# Fitting a nanobody to a helix and a strand of TsaE

How does a binder cover a surface where charged and oily groups sit side by side? This site on TsaE, a tRNA threonylcarbamoyladenosine biosynthesis protein from Candidatus Berkelbacteria, places helical lysines and glutamates near a strand bearing methionine, tyrosine and isoleucine. Burying hydrocarbon is generally favorable, while burying an unpaired charge is costly.

The target: MDYISSSTKETEKLAQKFLNLKPNARLIGLSGDLGSGKTVFVKGVAKELGINKNITSPTFVVEKIYQHKSGKLIHIDAYRLSSFSDLEVLGFNELLSDKKNIIMIEWPELVFSQYPETMEIIKFSYVNEKQRKISW

The starting nanobody: EVKLVESGGGLVQPGGSLRLSCAASGSTFEDLDYGWYRQTPGKQRDLVADILASGQIIYGDSVKGRFTISRDNTKNTVYLQMNSLKPEDTAVYYCYGFDEDGKGYWGQGTQVTVSS

Numbering is sequential along each chain and follows no antibody scheme. Each round mutates the baseline, the best design so far. All structures and binding changes are computed, and none is confirmed by measurement.

## CDR3 on the helix, CDR2 on the strand

Round 1 is S54T/Y96T/F98Y. The nanobody's Ser54 has no steady partner, Tyr96 rests on target Leu21, and Phe98 lies across target Lys13, Gln16, Lys17 and Asn20. With these mutations, predicted affinity decreases.

Thr54 only grazes target Glu10. Tyr98 hydrogen-bonds to target Asn20 but packs against Lys17 alone, and both Thr96 and the nanobody's Trp106 lose target Leu21. Lost packing may outweigh the contacts gained elsewhere. The start remains the baseline.

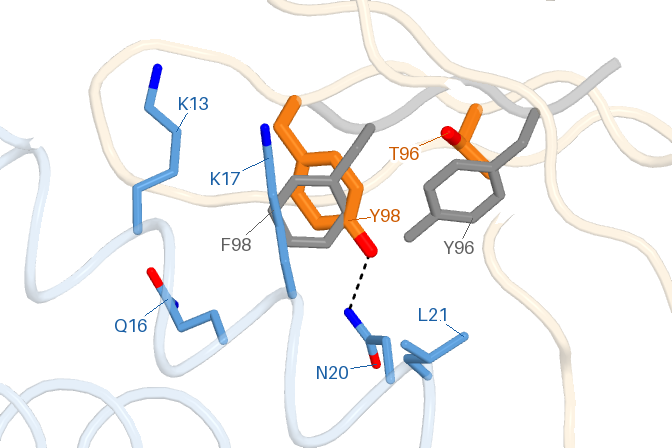
F98Y and Y96T near target Lys17, Asn20 and Leu21, with old side chains gray, new ones orange and target residues blue. In every panel, a dashed line is a polar contact in that particular model; the discussion ignores those that don't recur across predictions.

Round 2 brings D33S/D50P/L52I. Asp33 in CDR1 forms salt bridges with target Lys13 and Lys17, while Asp50 hydrogen-bonds to target Tyr3 and Leu52 leans against it. Under these mutations, modelled binding is far worse. No reliable pose emerges, but removing acids beside the target's lysines is a plausible cause.

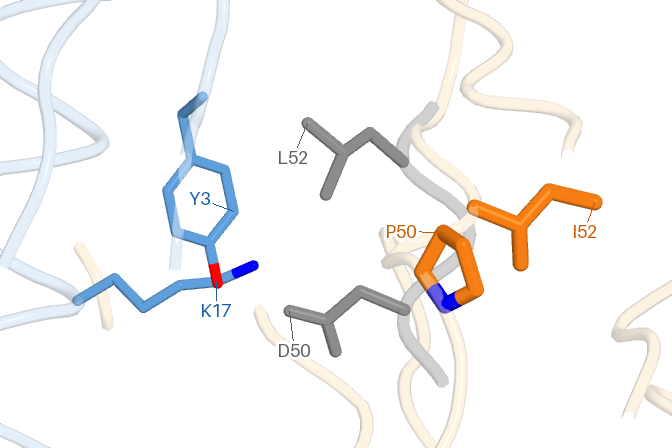
D50P and L52I, overlaid on the baseline pose, near target Tyr3 and Lys17.

Round 3 tries Q56R/F98W/G102S. Gln56 touches target Ile4 and hydrogen-bonds to its backbone, Phe98 covers the helix, and Gly102's backbone bonds to target Asn20. Predicted binding after the change is much weaker. The docking is uncertain, so crowding by the larger tryptophan is only a guess.

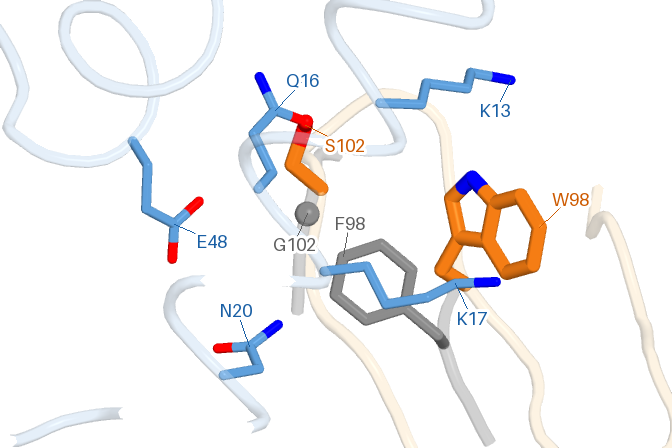
F98W and G102S near target Lys13, Gln16, Lys17 and Asn20.

Round 4, D50Y/F98L/G102Q, replaces Asp50 beside target Tyr3, along with Phe98 and Gly102 on the helix. Introducing it is expected to lower binding sharply. No dependable complex results. Leucine lacks phenylalanine's flat face and tyrosine lacks aspartate's charge, and either loss could matter.

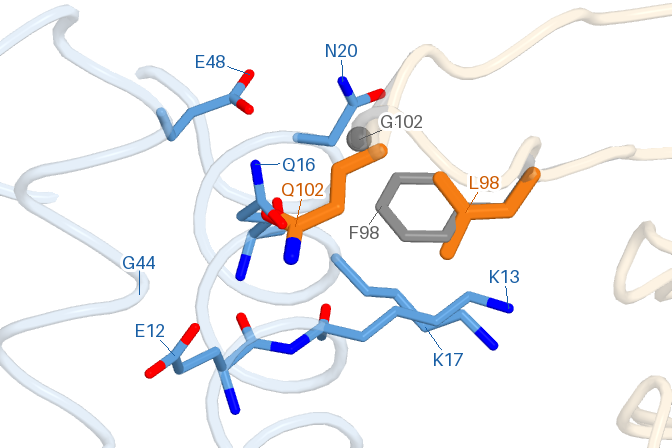
F98L and G102Q, overlaid on the baseline pose, near target Lys13, Gln16, Lys17 and Asn20.

Round 5 is I58R/F98H/G104L. Ile58 sits against target Tyr3, Phe98 spans the helix, and Gly104 brushes target Asn20. With this set, affinity will probably fall steeply. The nanobody has no clear placement, perhaps because hydrophobic contacts on both strand and helix turn polar.

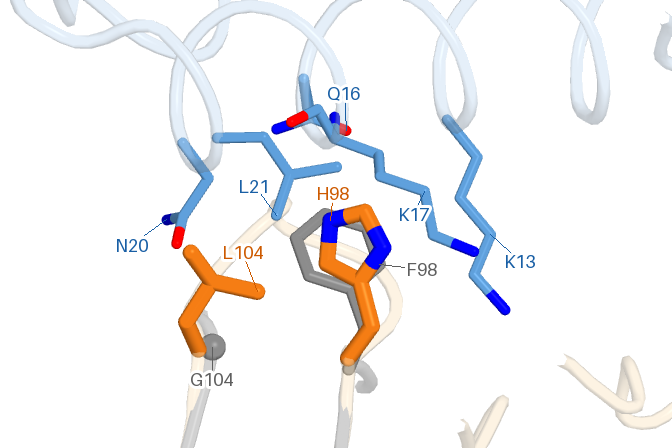
F98H and G104L, overlaid on the baseline pose, near target Lys17, Asn20 and Leu21.

## Around the target's Asn20 and Leu21

Round 6 applies Y96K/G102L/G104R, still to the starting design. Tyr96 meets target Leu21, and both glycines lie by target Asn20. Under these mutations, computed binding is worse.

The pose shifts, leaving Lys96 just brushing target Asn20. Leu102 reaches target Lys13 and Lys47, and Arg104 gains a hydrogen bond to target Gln16 and a salt bridge with Glu48. However, the nanobody's Asp50 and Leu52 release target Tyr3, and its Leu47 leaves target Met1 for the helix. The gains seem to come at the strand's expense.

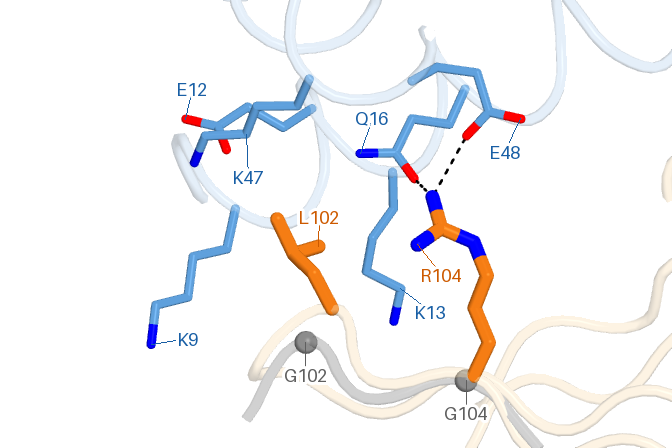
G102L and G104R near target Lys13, Gln16, Lys47 and Glu48, with the baseline overlaid on the new pose.

Round 7 tests L52Y/Y96F/G102A, at residues touching target Tyr3, Leu21 and Asn20, respectively. Binding afterward is predicted to be far weaker. Y96F only removes a hydroxyl and G102A only adds a methyl, but without a trustworthy pose their effects, like that of the bulkier Tyr52, remain unexplained.

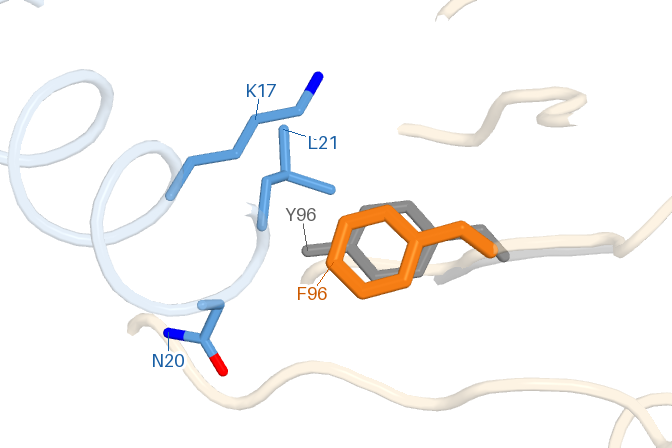
Y96F near target Lys17, Asn20 and Leu21.

Round 8, Y96V/F98E/G104L, changes the rings covering the target helix from Lys13 to Leu21, plus the glycine by target Asn20. Introducing it lowers modelled binding greatly. The arrangement is unresolved, though a short valine and a charged glutamate would probably replace that aromatic surface poorly.

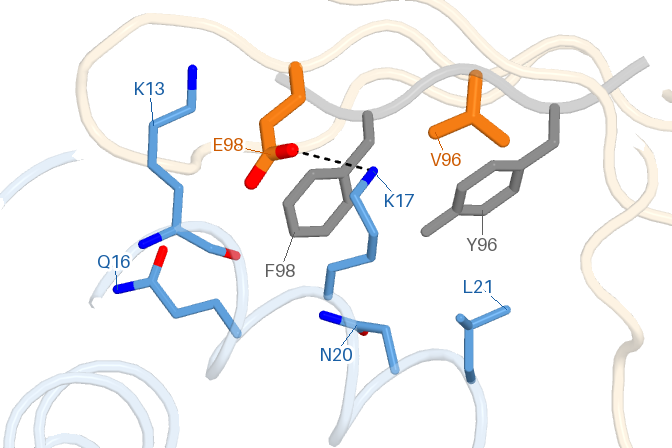
F98E and Y96V near target Lys13, Lys17 and Leu21.

Round 9 makes I58N/D101N/G102Y. Ile58 contacts target Tyr3, Asp101 skims target Gln16, and Gly102 bonds to target Asn20. With these mutations, expected affinity drops a long way, and no convincing pose remains. Asparagine may suit the target's ring poorly, or CDR3 may need glycine's flexibility at 102.

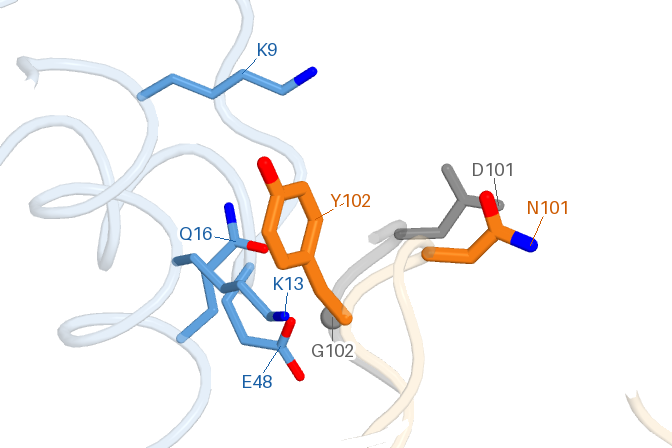
G102Y and D101N near target Lys9, Lys13, Gln16 and Glu48.

Round 10 is D50N/Y96E/G102N, altering partners of target Tyr3, Leu21 and Asn20, respectively. Under this set, predicted binding is much worse. The contacts cannot be read reliably, but an acid facing leucine is a likely mismatch. The baseline is unchanged.

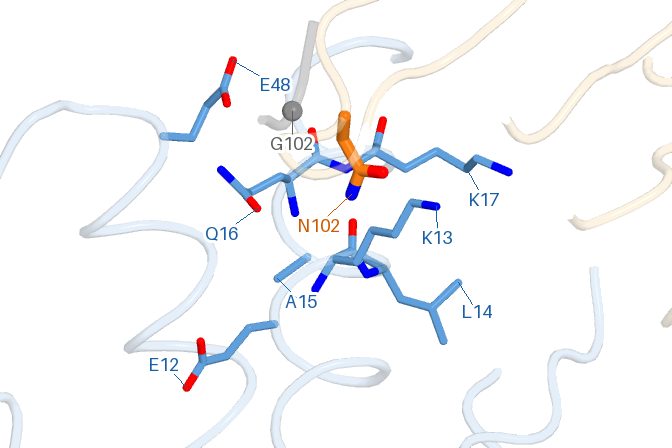
G102N, overlaid on the baseline pose, near target Lys13, Gln16 and Glu48.

## The strand and the charged rim

Round 11 tries I58V/E100M/G104K. Ile58 rests on target Tyr3, while Glu100 and Gly104 lightly touch target Lys13 and Asn20, respectively. Computed binding after these mutations is stronger, and this design becomes the baseline.

Val58 contacts target Met1, Asp2 and Tyr3, and Met100 grazes target Lys9 and Lys13. Lys104 lies against target Asn20 and pairs with Glu48. In the framework, Arg45 bonds to target Asn20's backbone and Leu47 reaches target Leu21, although Gly102 loses its hydrogen bond. Broader strand packing and the new salt bridge could both contribute.

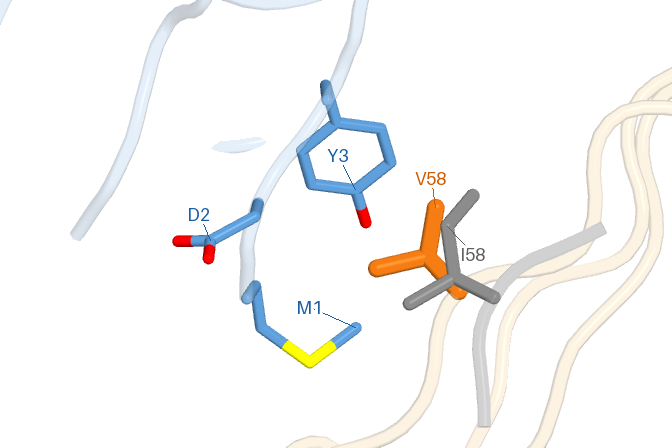
I58V near target Met1, Asp2 and Tyr3.

Round 12 brings D33P/D50L/D99G. Asp33 pairs with target Lys13 and Lys17, Asp50 now engages Lys17 as well as Tyr3, and Asp99 skims Lys13. Introducing these mutations is predicted to cut binding severely. No credible pose survives. As in round 2, the likely trouble is stripping the target's lysines of their acidic partners.

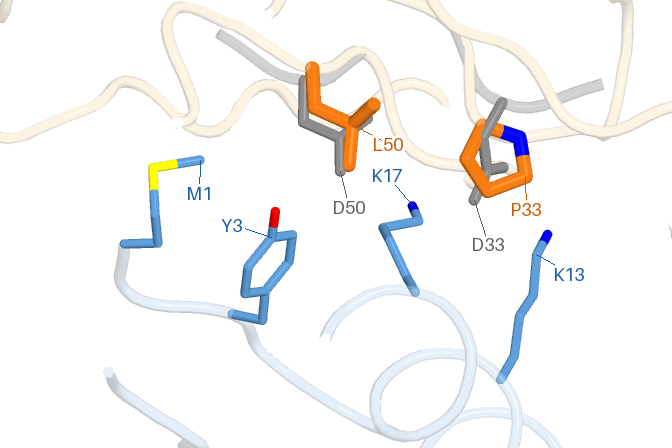
D50L and D33P, overlaid on the baseline pose, near target Tyr3, Lys13 and Lys17.

Round 13 is A53D/K103G/K104G. Ala53 and Lys103 have no steady contacts, while Lys104 holds target Asn20 and Glu48. With this set, affinity will probably increase, and the design is carried forward.

The pose shifts. Asp53 forms a salt bridge with target Lys13, despite the like charge of target Glu10 nearby, and both glycines brush target Asn20. Tyr96 adds packing against target Lys17 and a hydrogen bond to Asn20. The Glu48 bridge disappears, as do round 11's new framework contacts and Val58's contact with target Asp2. A better seat on the helix may more than repay those losses.

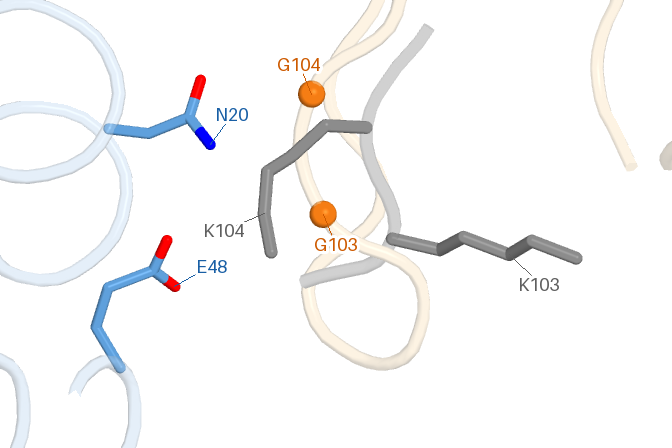
K104G and K103G near target Asn20 and Glu48.

## Beside the target's Lys17

Round 14 tests D50H/D53E/Y96W. Asp50 bonds to target Tyr3 and Lys17, Asp53 pairs with target Lys13, and Tyr96 meets target Lys17, Asn20 and Leu21. Under these mutations, modelled binding is far worse. With the placement uncertain, a lost charge at 50 and extra bulk at 96 are only candidate causes.

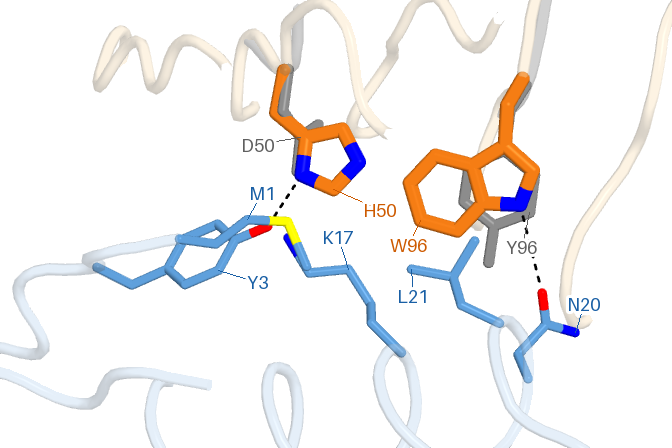
Y96W and D50H near target Tyr3, Lys17, Asn20 and Leu21.

Round 15 makes Y96H/F98Y/G104L. Tyr96 and Phe98 cover the helix around target Lys17, and Gly104 skims target Asn20. Predicted binding after the change is much weaker, so the baseline stands.

Tyr98 hydrogen-bonds to target Gln16 but leaves Asn20, and Leu104 settles against target Asn20 and Leu21. His96 has no steady contact, and the nanobody's Met100 loses its packing against target Glu12 and its backbone bond to Gln16. As in round 1, new contacts apparently fail to replace those of the original rings.

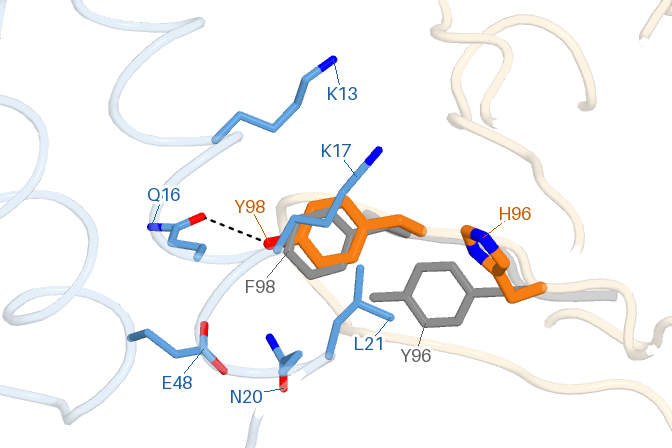
F98Y and Y96H near target Gln16, Lys17, Asn20 and Leu21.

## The whole interface

The best design comes from round 13 and is predicted to bind far better than the start. It carries A53D/I58V/E100M/K103G, with position 104 back to glycine.

Its sequence: EVKLVESGGGLVQPGGSLRLSCAASGSTFEDLDYGWYRQTPGKQRDLVADILDSGQIVYGDSVKGRFTISRDNTKNTVYLQMNSLKPEDTAVYYCYGFDMDGGGYWGQGTQVTVSS

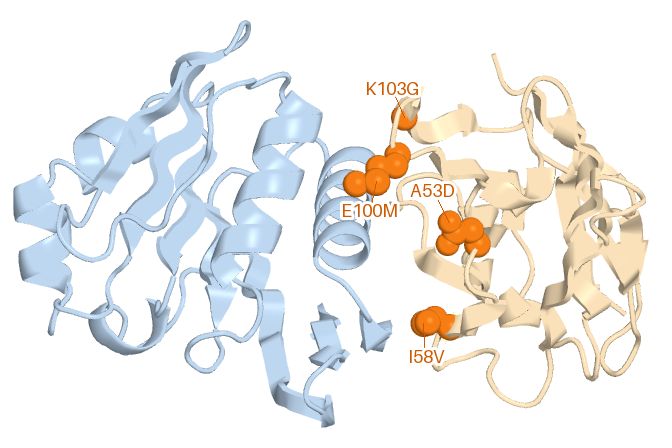
The final complex, with the target pale blue, the nanobody pale orange and side chains that differ from the start as orange spheres.

On the helix, the predictions favor aspartates at nanobody positions 33, 50 and 53, facing target Lys13 and Lys17. Beside them, Phe98 and Tyr96 supply flat packing surfaces, Met100 lies along target Lys9, Glu12 and Lys13, and framework Tyr37 and Trp106 cover target Leu21. On the strand, they favor aliphatic Leu52 and Val58 against target Tyr3, Leu47 against target Met1, and Gln56 bonding to target Ile4's backbone.

They argue against trading strand contacts for rim salt bridges, or placing polar residues at 58. Every design that replaces the nanobody's Asp33, Asp50, Tyr96, Phe98 or Gly102 is also predicted to bind worse. Because mutations always come in groups, no single one is proven responsible, but these are the residues to be most wary of changing.